Editing a minibinder against an M48 family metallopeptidase

The target is an M48 family metallopeptidase from Moraxellaceae, possibly just one domain of the protein.

Target sequence: MPSLLSQWQPKVGKKAAAIRLRQMSSRWGSCNTLSEKITLNTHLASYPLGCLAYVLVHELCHLYHANHSANFWKSVENAMPDYKYWHDLLK

The starting design is a helical minibinder of 68 residues: DEEKRLREILIGLLSVVKKSGSKKDKREFLEILIEVVKNNFKKSKNERIKEIYEAMLEELEDELEDVQ

The site combines a largely nonpolar helical surface, including target W8, L49, L52 and L56, with a strand running from A18 to L21 and a loop containing Y47 and P48. All structures and binding effects here come from computation, and none is an experimental measurement.

Each mutant is made from the running best and compared with it, beginning with the starting design. Edits always refer to the binder.

Mutant 1. D25, in the binder's second helix, grazes target A18, I19 and R20. What happens to binding with D25→P? Prediction: binding probably deteriorates. The proline rests against target A18, and binder R5 gains contact with target W86. Proline has no backbone NH and restricts the chain, which may suit this spot beside the target strand poorly.

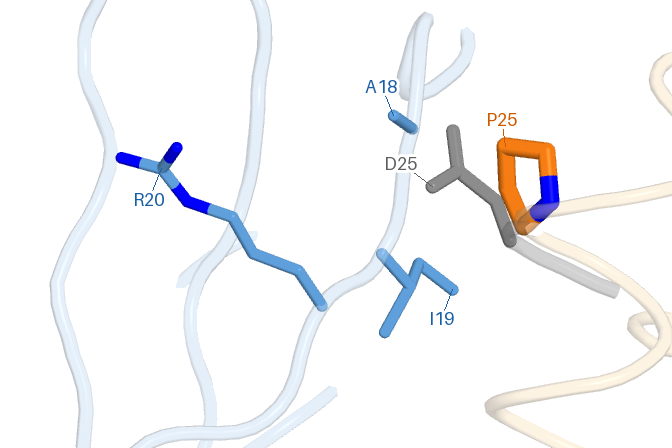
D25→P beside target A18, I19 and R20, with the old side chain in gray, the new one in orange and target residues in blue. The close-ups each come from a single predicted structure, whose polar contacts are dashed; the text counts only contacts that most of the models share.

Mutant 2. L13, in the binder's first helix, sits against target W8, L49 and A53, while K43, in the second, hydrogen-bonds to the backbone of target S46. Do L13→V and K43→A make a better, worse or equivalent binder? Prediction: a worse binder. The shorter valine reaches only W8, and the alanine has no lasting contact, though binder M56 now meets target L49. Either the lost packing or the lost hydrogen bond could be responsible.

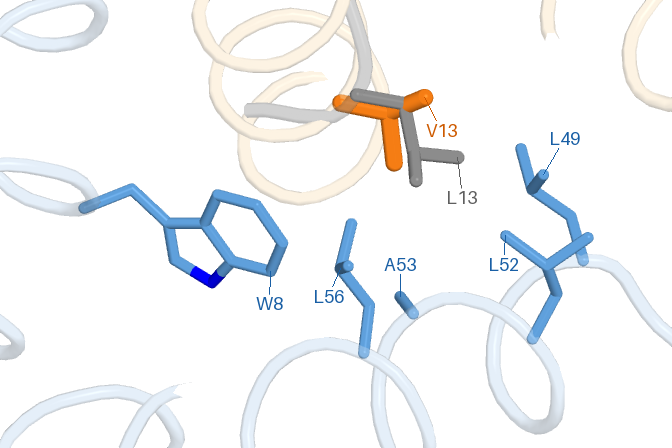
L13→V with target W8, L49, L52, A53 and L56.

Mutant 3. Binder L13 lies against target W8, L49 and A53, and D25 skims the target strand. Are L13→I and D25→W worth keeping? Prediction: no, binding declines, and the mutant cannot be placed reliably on the target. Isoleucine branches close to the backbone and may fit differently from leucine, while tryptophan may crowd the strand. Their effects cannot be separated.

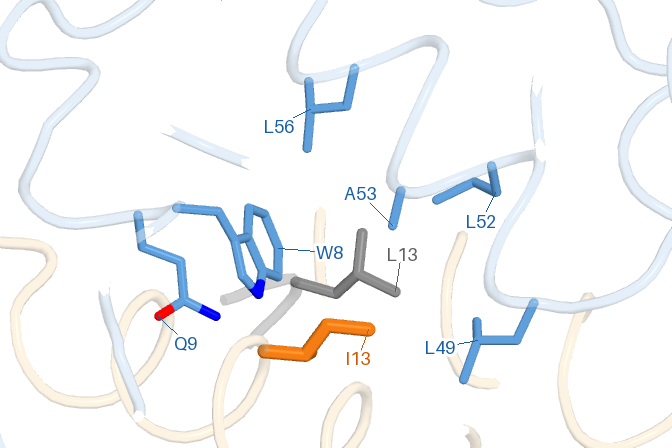
L13→I with target W8, Q9, L49, L52, A53 and L56.

Mutant 4. I9, in the binder's first helix, touches target L49 and W86, one turn from L13 and its contacts with target W8, L49 and A53. How do I9→S and L13→Y rate? Prediction: harmful, most likely. No dependable bound arrangement emerges. Serine gives up nonpolar surface and tyrosine adds bulk, so either could upset this hydrophobic patch.

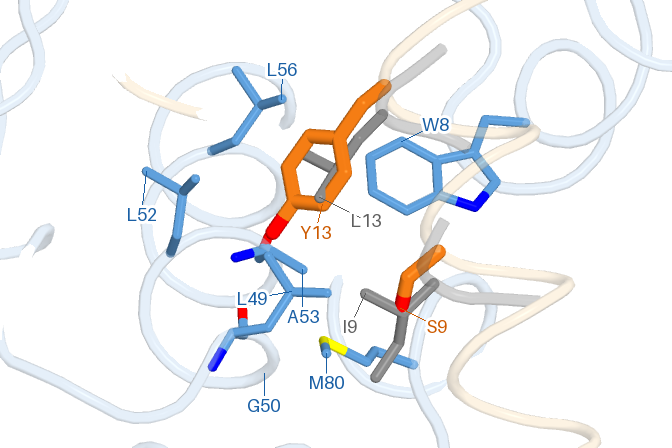
I9→S and L13→Y, overlaid on the earlier design's pose, with target W8, L49, G50, L52, A53, L56 and M80.

Mutant 5. S20, in the loop between the binder's first two helices, makes no consistent contact with the target. What does S20→L do to binding? Prediction: binding probably improves. The leucine settles against target I19. Binder F29 also gains target L52 and binder M56 gains target L49, while binder L10 loses L49. Covering the nonpolar I19 side chain with another nonpolar group is the likely benefit. This mutant becomes the running best.

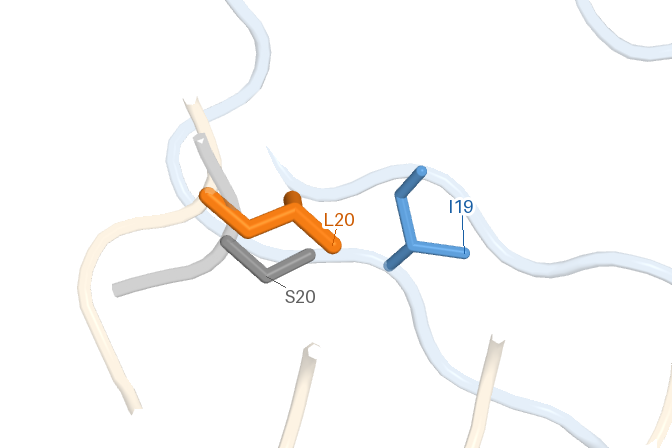
S20→L beside target I19.

Mutant 6. F29, in the binder's second helix, presses against target I19, L40, L52 and L56. Is the binder better, worse or equivalent with F29→L? Prediction: better. The leucine only brushes I19, L40 and L56, but binder D25 now hydrogen-bonds to the backbone of target I19 and binder I11 reaches target L5. Binder M56 loses target L49. A smaller side chain may let the binder seat more comfortably, even with less direct contact. The running best now carries S20→L and F29→L.

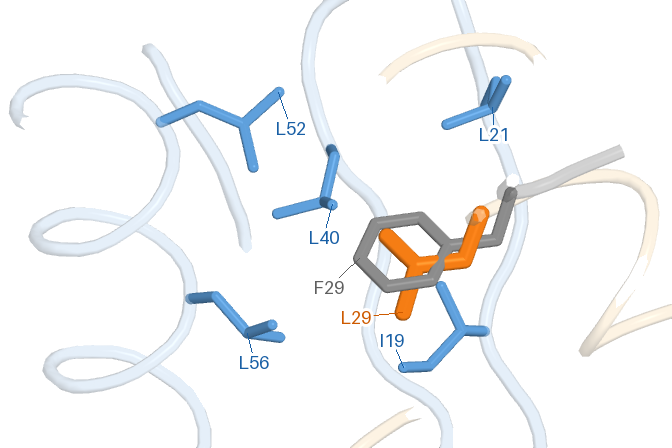
F29→L with target I19, L21, L40, L52 and L56.

Mutant 7. N40, in the binder's second helix, hydrogen-bonds to the backbone of target Y47 and L49 and touches P48. Would N40→Q be worth adopting? Prediction: not especially, as binding barely changes. Glutamine keeps the P48 contact but loses both hydrogen bonds, and binder V37 loses target L49. Those bonds appear dispensable, at least when a similar amide occupies the space. N40 stays.

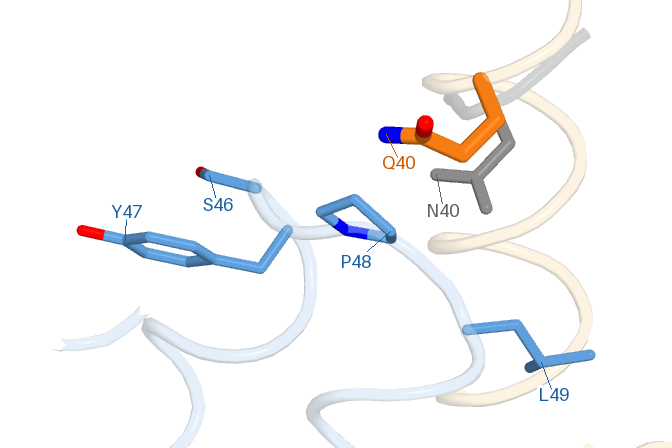
N40→Q with target S46, Y47, P48 and L49.

Mutant 8. Binder N40 again starts against target P48, bonded to the backbone of Y47 and L49. How does N40→Y rate? Prediction: very harmful, most likely. The model finds no convincing placement for the binder. Since glutamine loses the hydrogen bonds at little predicted cost, the likelier trouble is a large, rigid ring so near the target loop.

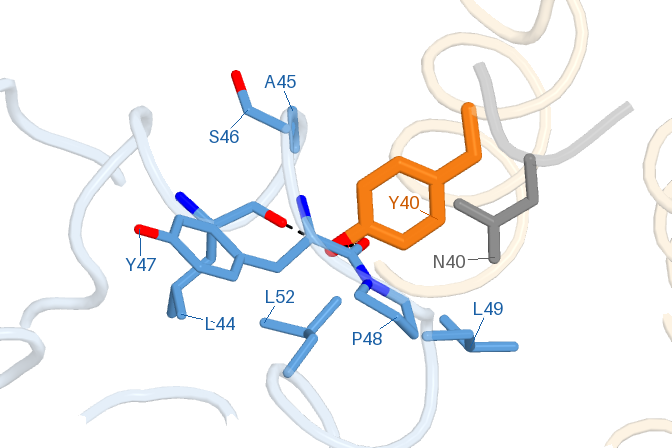
N40→Y with target L44 through L49, and L52.

Mutant 9. L20, in the binder's loop, lies against target I19. What happens to binding with L20→Q? Prediction: binding probably deteriorates sharply. Glutamine still touches I19, so the contacts alone do not explain the drop. A polar amide is plausibly a poor partner for isoleucine, which fits the earlier preference for leucine over serine.

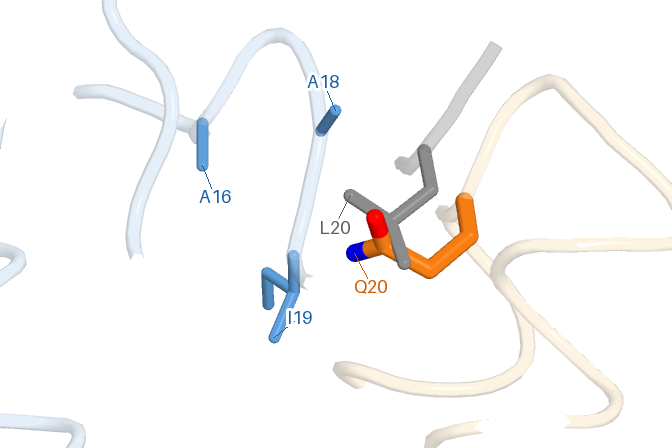
L20→Q with target A16, A18 and I19.

Mutant 10. V37, in the binder's second helix, touches target L49. Does V37→F give a better, worse or equivalent binder? Prediction: a much worse binder, with no trustworthy bound structure. Both residues are nonpolar, so size is the likely problem. Several binder side chains already surround target L49, and there may be no room for a ring.

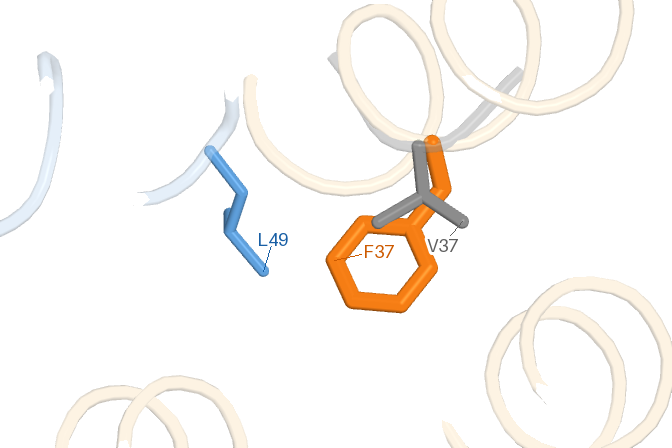
V37→F beside target L49.

Mutant 11. E8, in the binder's first helix, makes only glancing contact with target W8. Is E8→L worth keeping? Prediction: no, binding declines steeply. The leucine forms no lasting contact with the target, despite the nonpolar residues nearby. Such a small change in contacts does not account for so large an effect.

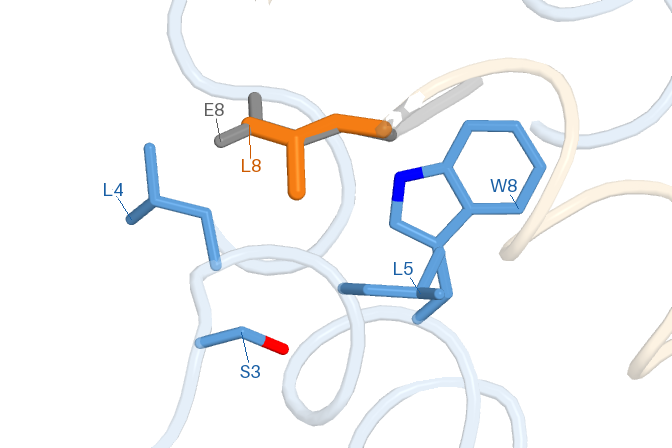
E8→L with target S3, L4, L5 and W8.

Mutant 12. Binder L20 covers target I19, and I32, in the second helix, sits against target L21 and L52. How do L20→W and I32→N rate? Prediction: very harmful, most likely. The position of the binder becomes uncertain. Tryptophan may be too large for the loop site, and asparagine puts a polar group between two leucines. Either or both could be at fault.

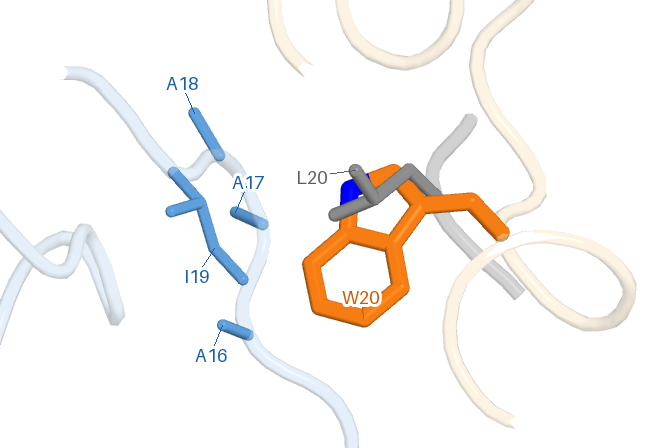
L20→W with target A16, A17, A18 and I19.

Mutant 13. Binder I32 bridges target L21 and L52. What does I32→G alone do to binding? Prediction: binding probably deteriorates greatly. Glycine retains only a trace of contact with L21. Binder D25 loses its hydrogen bond to target I19 and binder E35 loses target A45, although binder L29 and N40 gain packing with target I19 and L49, respectively. Removing the side chain probably leaves a hollow, and glycine may also loosen the helix.

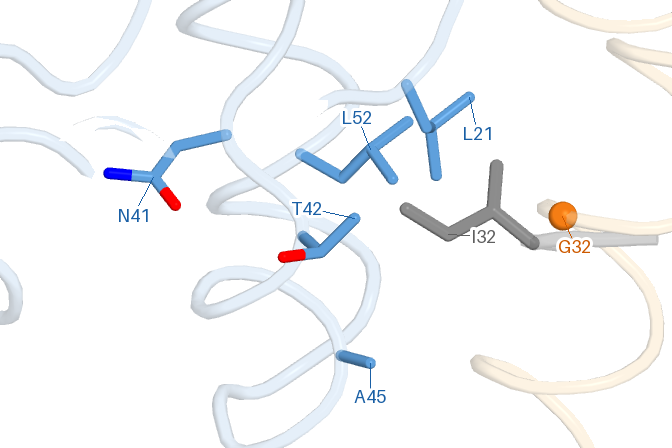
I32→G with target L21, N41, T42, A45 and L52.

Mutant 14. In the binder's first helix, E8 grazes target W8 and K19 grazes target K15. Is the binder better, worse or equivalent with E8→S and K19→S? Prediction: equivalent. S8 lightly touches target L4, Q7 and W8, and S19 remains in faint contact with K15. Small polar residues seem acceptable at these peripheral positions, unless the two effects cancel. The running best is unchanged.

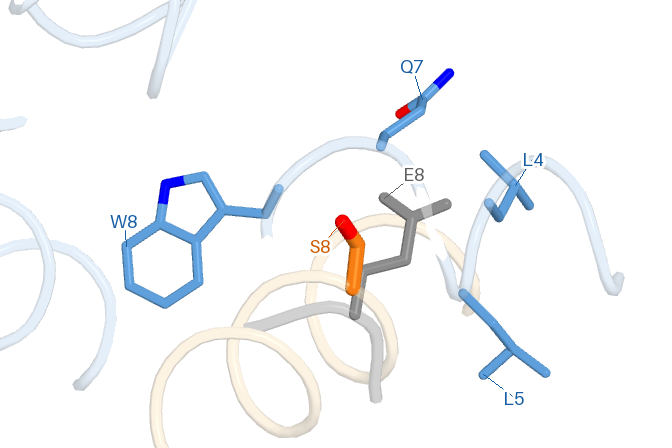
E8→S with target L4, L5, Q7 and W8.

Mutant 15. Binder K19 skims target K15, while D25 touches target A18 and hydrogen-bonds to the backbone of I19. Would K19→S and D25→S be worth adopting? Prediction: yes, binding improves. S19 makes firmer contact with K15, and S25 keeps both interactions of the aspartate while adding packing against I19. Binder M56 regains target L49 as binder V37 loses its hold there. A small, uncharged residue may nestle closer to the strand, and removing a lysine near target K15 may ease repulsion. Mutant 14 hints that D25→S matters more, but neither edit is tested alone. Both join the running best.

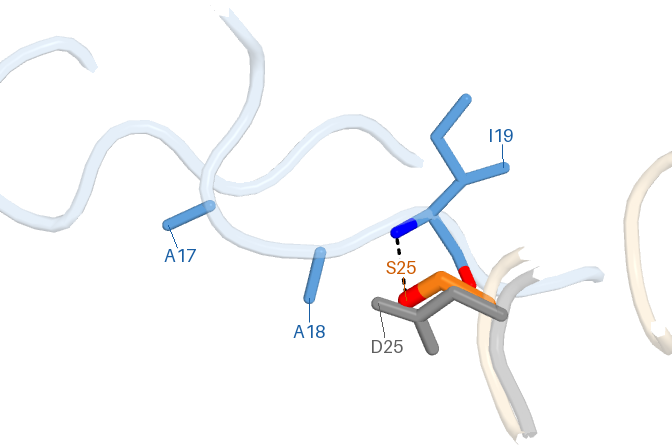
D25→S with target A17, A18 and I19.

Mutant 16. In the binder's second helix, L33 touches target L52 and E35 touches target A45. How do L33→F and E35→R rate? Prediction: harmful, most likely. The phenylalanine meets L49 instead of L52, and the arginine keeps A45. Binder E28 and I32 gain target R20 and A45, respectively, but binder I9 loses target W86 and binder V16 loses target L60. The ring may displace the first helix, though the charge reversal could also contribute.

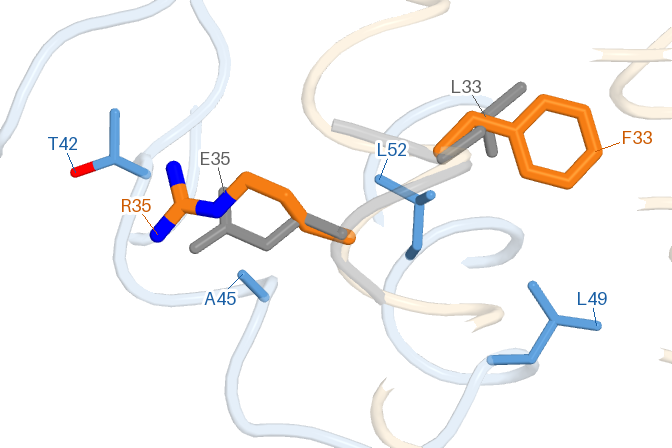
L33→F and E35→R with target T42, A45, L49 and L52.

Mutant 17. I52, in the binder's third helix, has no regular contact with the target. What happens to binding with I52→V? Prediction: binding probably stays level. The valine is likewise out of reach, and binder V16 loses target L60. Trimming one carbon away from the interface seems to matter little, and the edit is not carried forward.

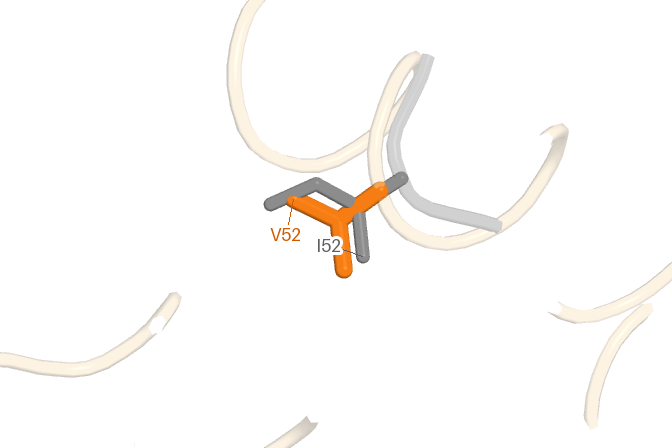
I52→V, with no target residue near enough to be drawn.

Mutant 18. In the binder's second helix, L29 rests against target L56 and V37 just brushes target L49. Do L29→F and V37→T make a better, worse or equivalent binder? Prediction: a worse binder. The phenylalanine reaches target I19, L40 and L56, and the threonine still brushes L49. Binder R5 and I9 gain target W86 and M80, respectively, but binder I11, V16 and S25 lose packing with target L5, L60 and I19. This agrees with the earlier preference for leucine at position 29, though the polar threonine may share the blame.

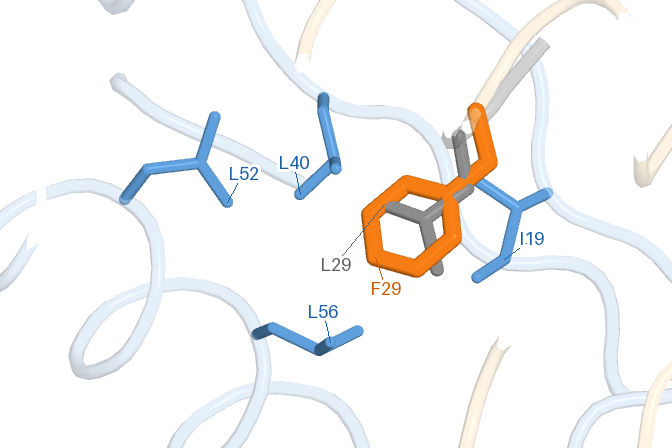
L29→F with target I19, L40, L52 and L56.

The best design overall is mutant 15, which carries K19→S, S20→L, D25→S and F29→L. It is predicted to bind far better than the starting design, and its interface is modelled with confidence.

Final sequence: DEEKRLREILIGLLSVVKSLGSKKSKRELLEILIEVVKNNFKKSKNERIKEIYEAMLEELEDELEDVQ

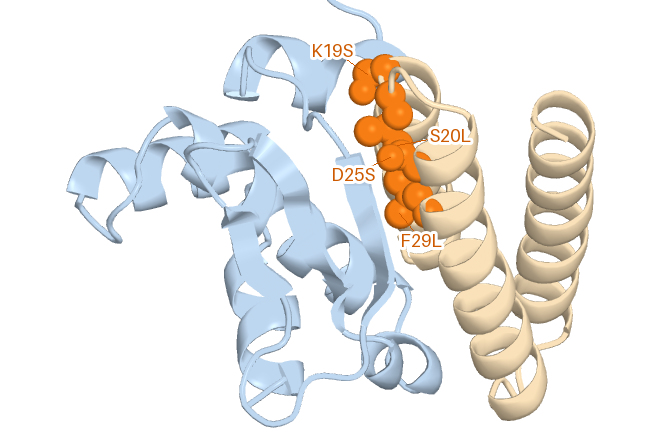
The final complex, with the target in pale blue, the binder in pale orange and the side chains that differ from the start as orange spheres.

For this target, the predictions favor a nonpolar center built from medium-sized aliphatic side chains. Binder I9, L13 and V16 cover target W8, L49, A53, L56, L60 and W86, while binder L29, I32, L33 and V36 cover target L21, A45, L49, L52 and L56. Single edits give the clearest support to leucine at binder position 20 against target I19, leucine rather than phenylalanine at 29, and a substantial side chain such as isoleucine at 32.

Around that center, the predictions favor polar residues. Serines at binder positions 19 and 25 do well as a pair, with S25 and E28 hydrogen-bonding to the backbone of the target strand. Binder N39, N40 and K43 bond to the target backbone between A45 and L49, although glutamine also serves at 40. Binder R5 forms a salt bridge with target D82, which no mutant tests directly.

The predictions argue against aromatic rings at binder positions 37 and 40, glutamine at 20, proline at 25, glycine at 32 and leucine at 8. Replacing L13 or enlarging L33 also looks unfavorable, though only in combination with other edits. Throughout, the predictions favor a side chain that fits its space over one that simply touches more of the target.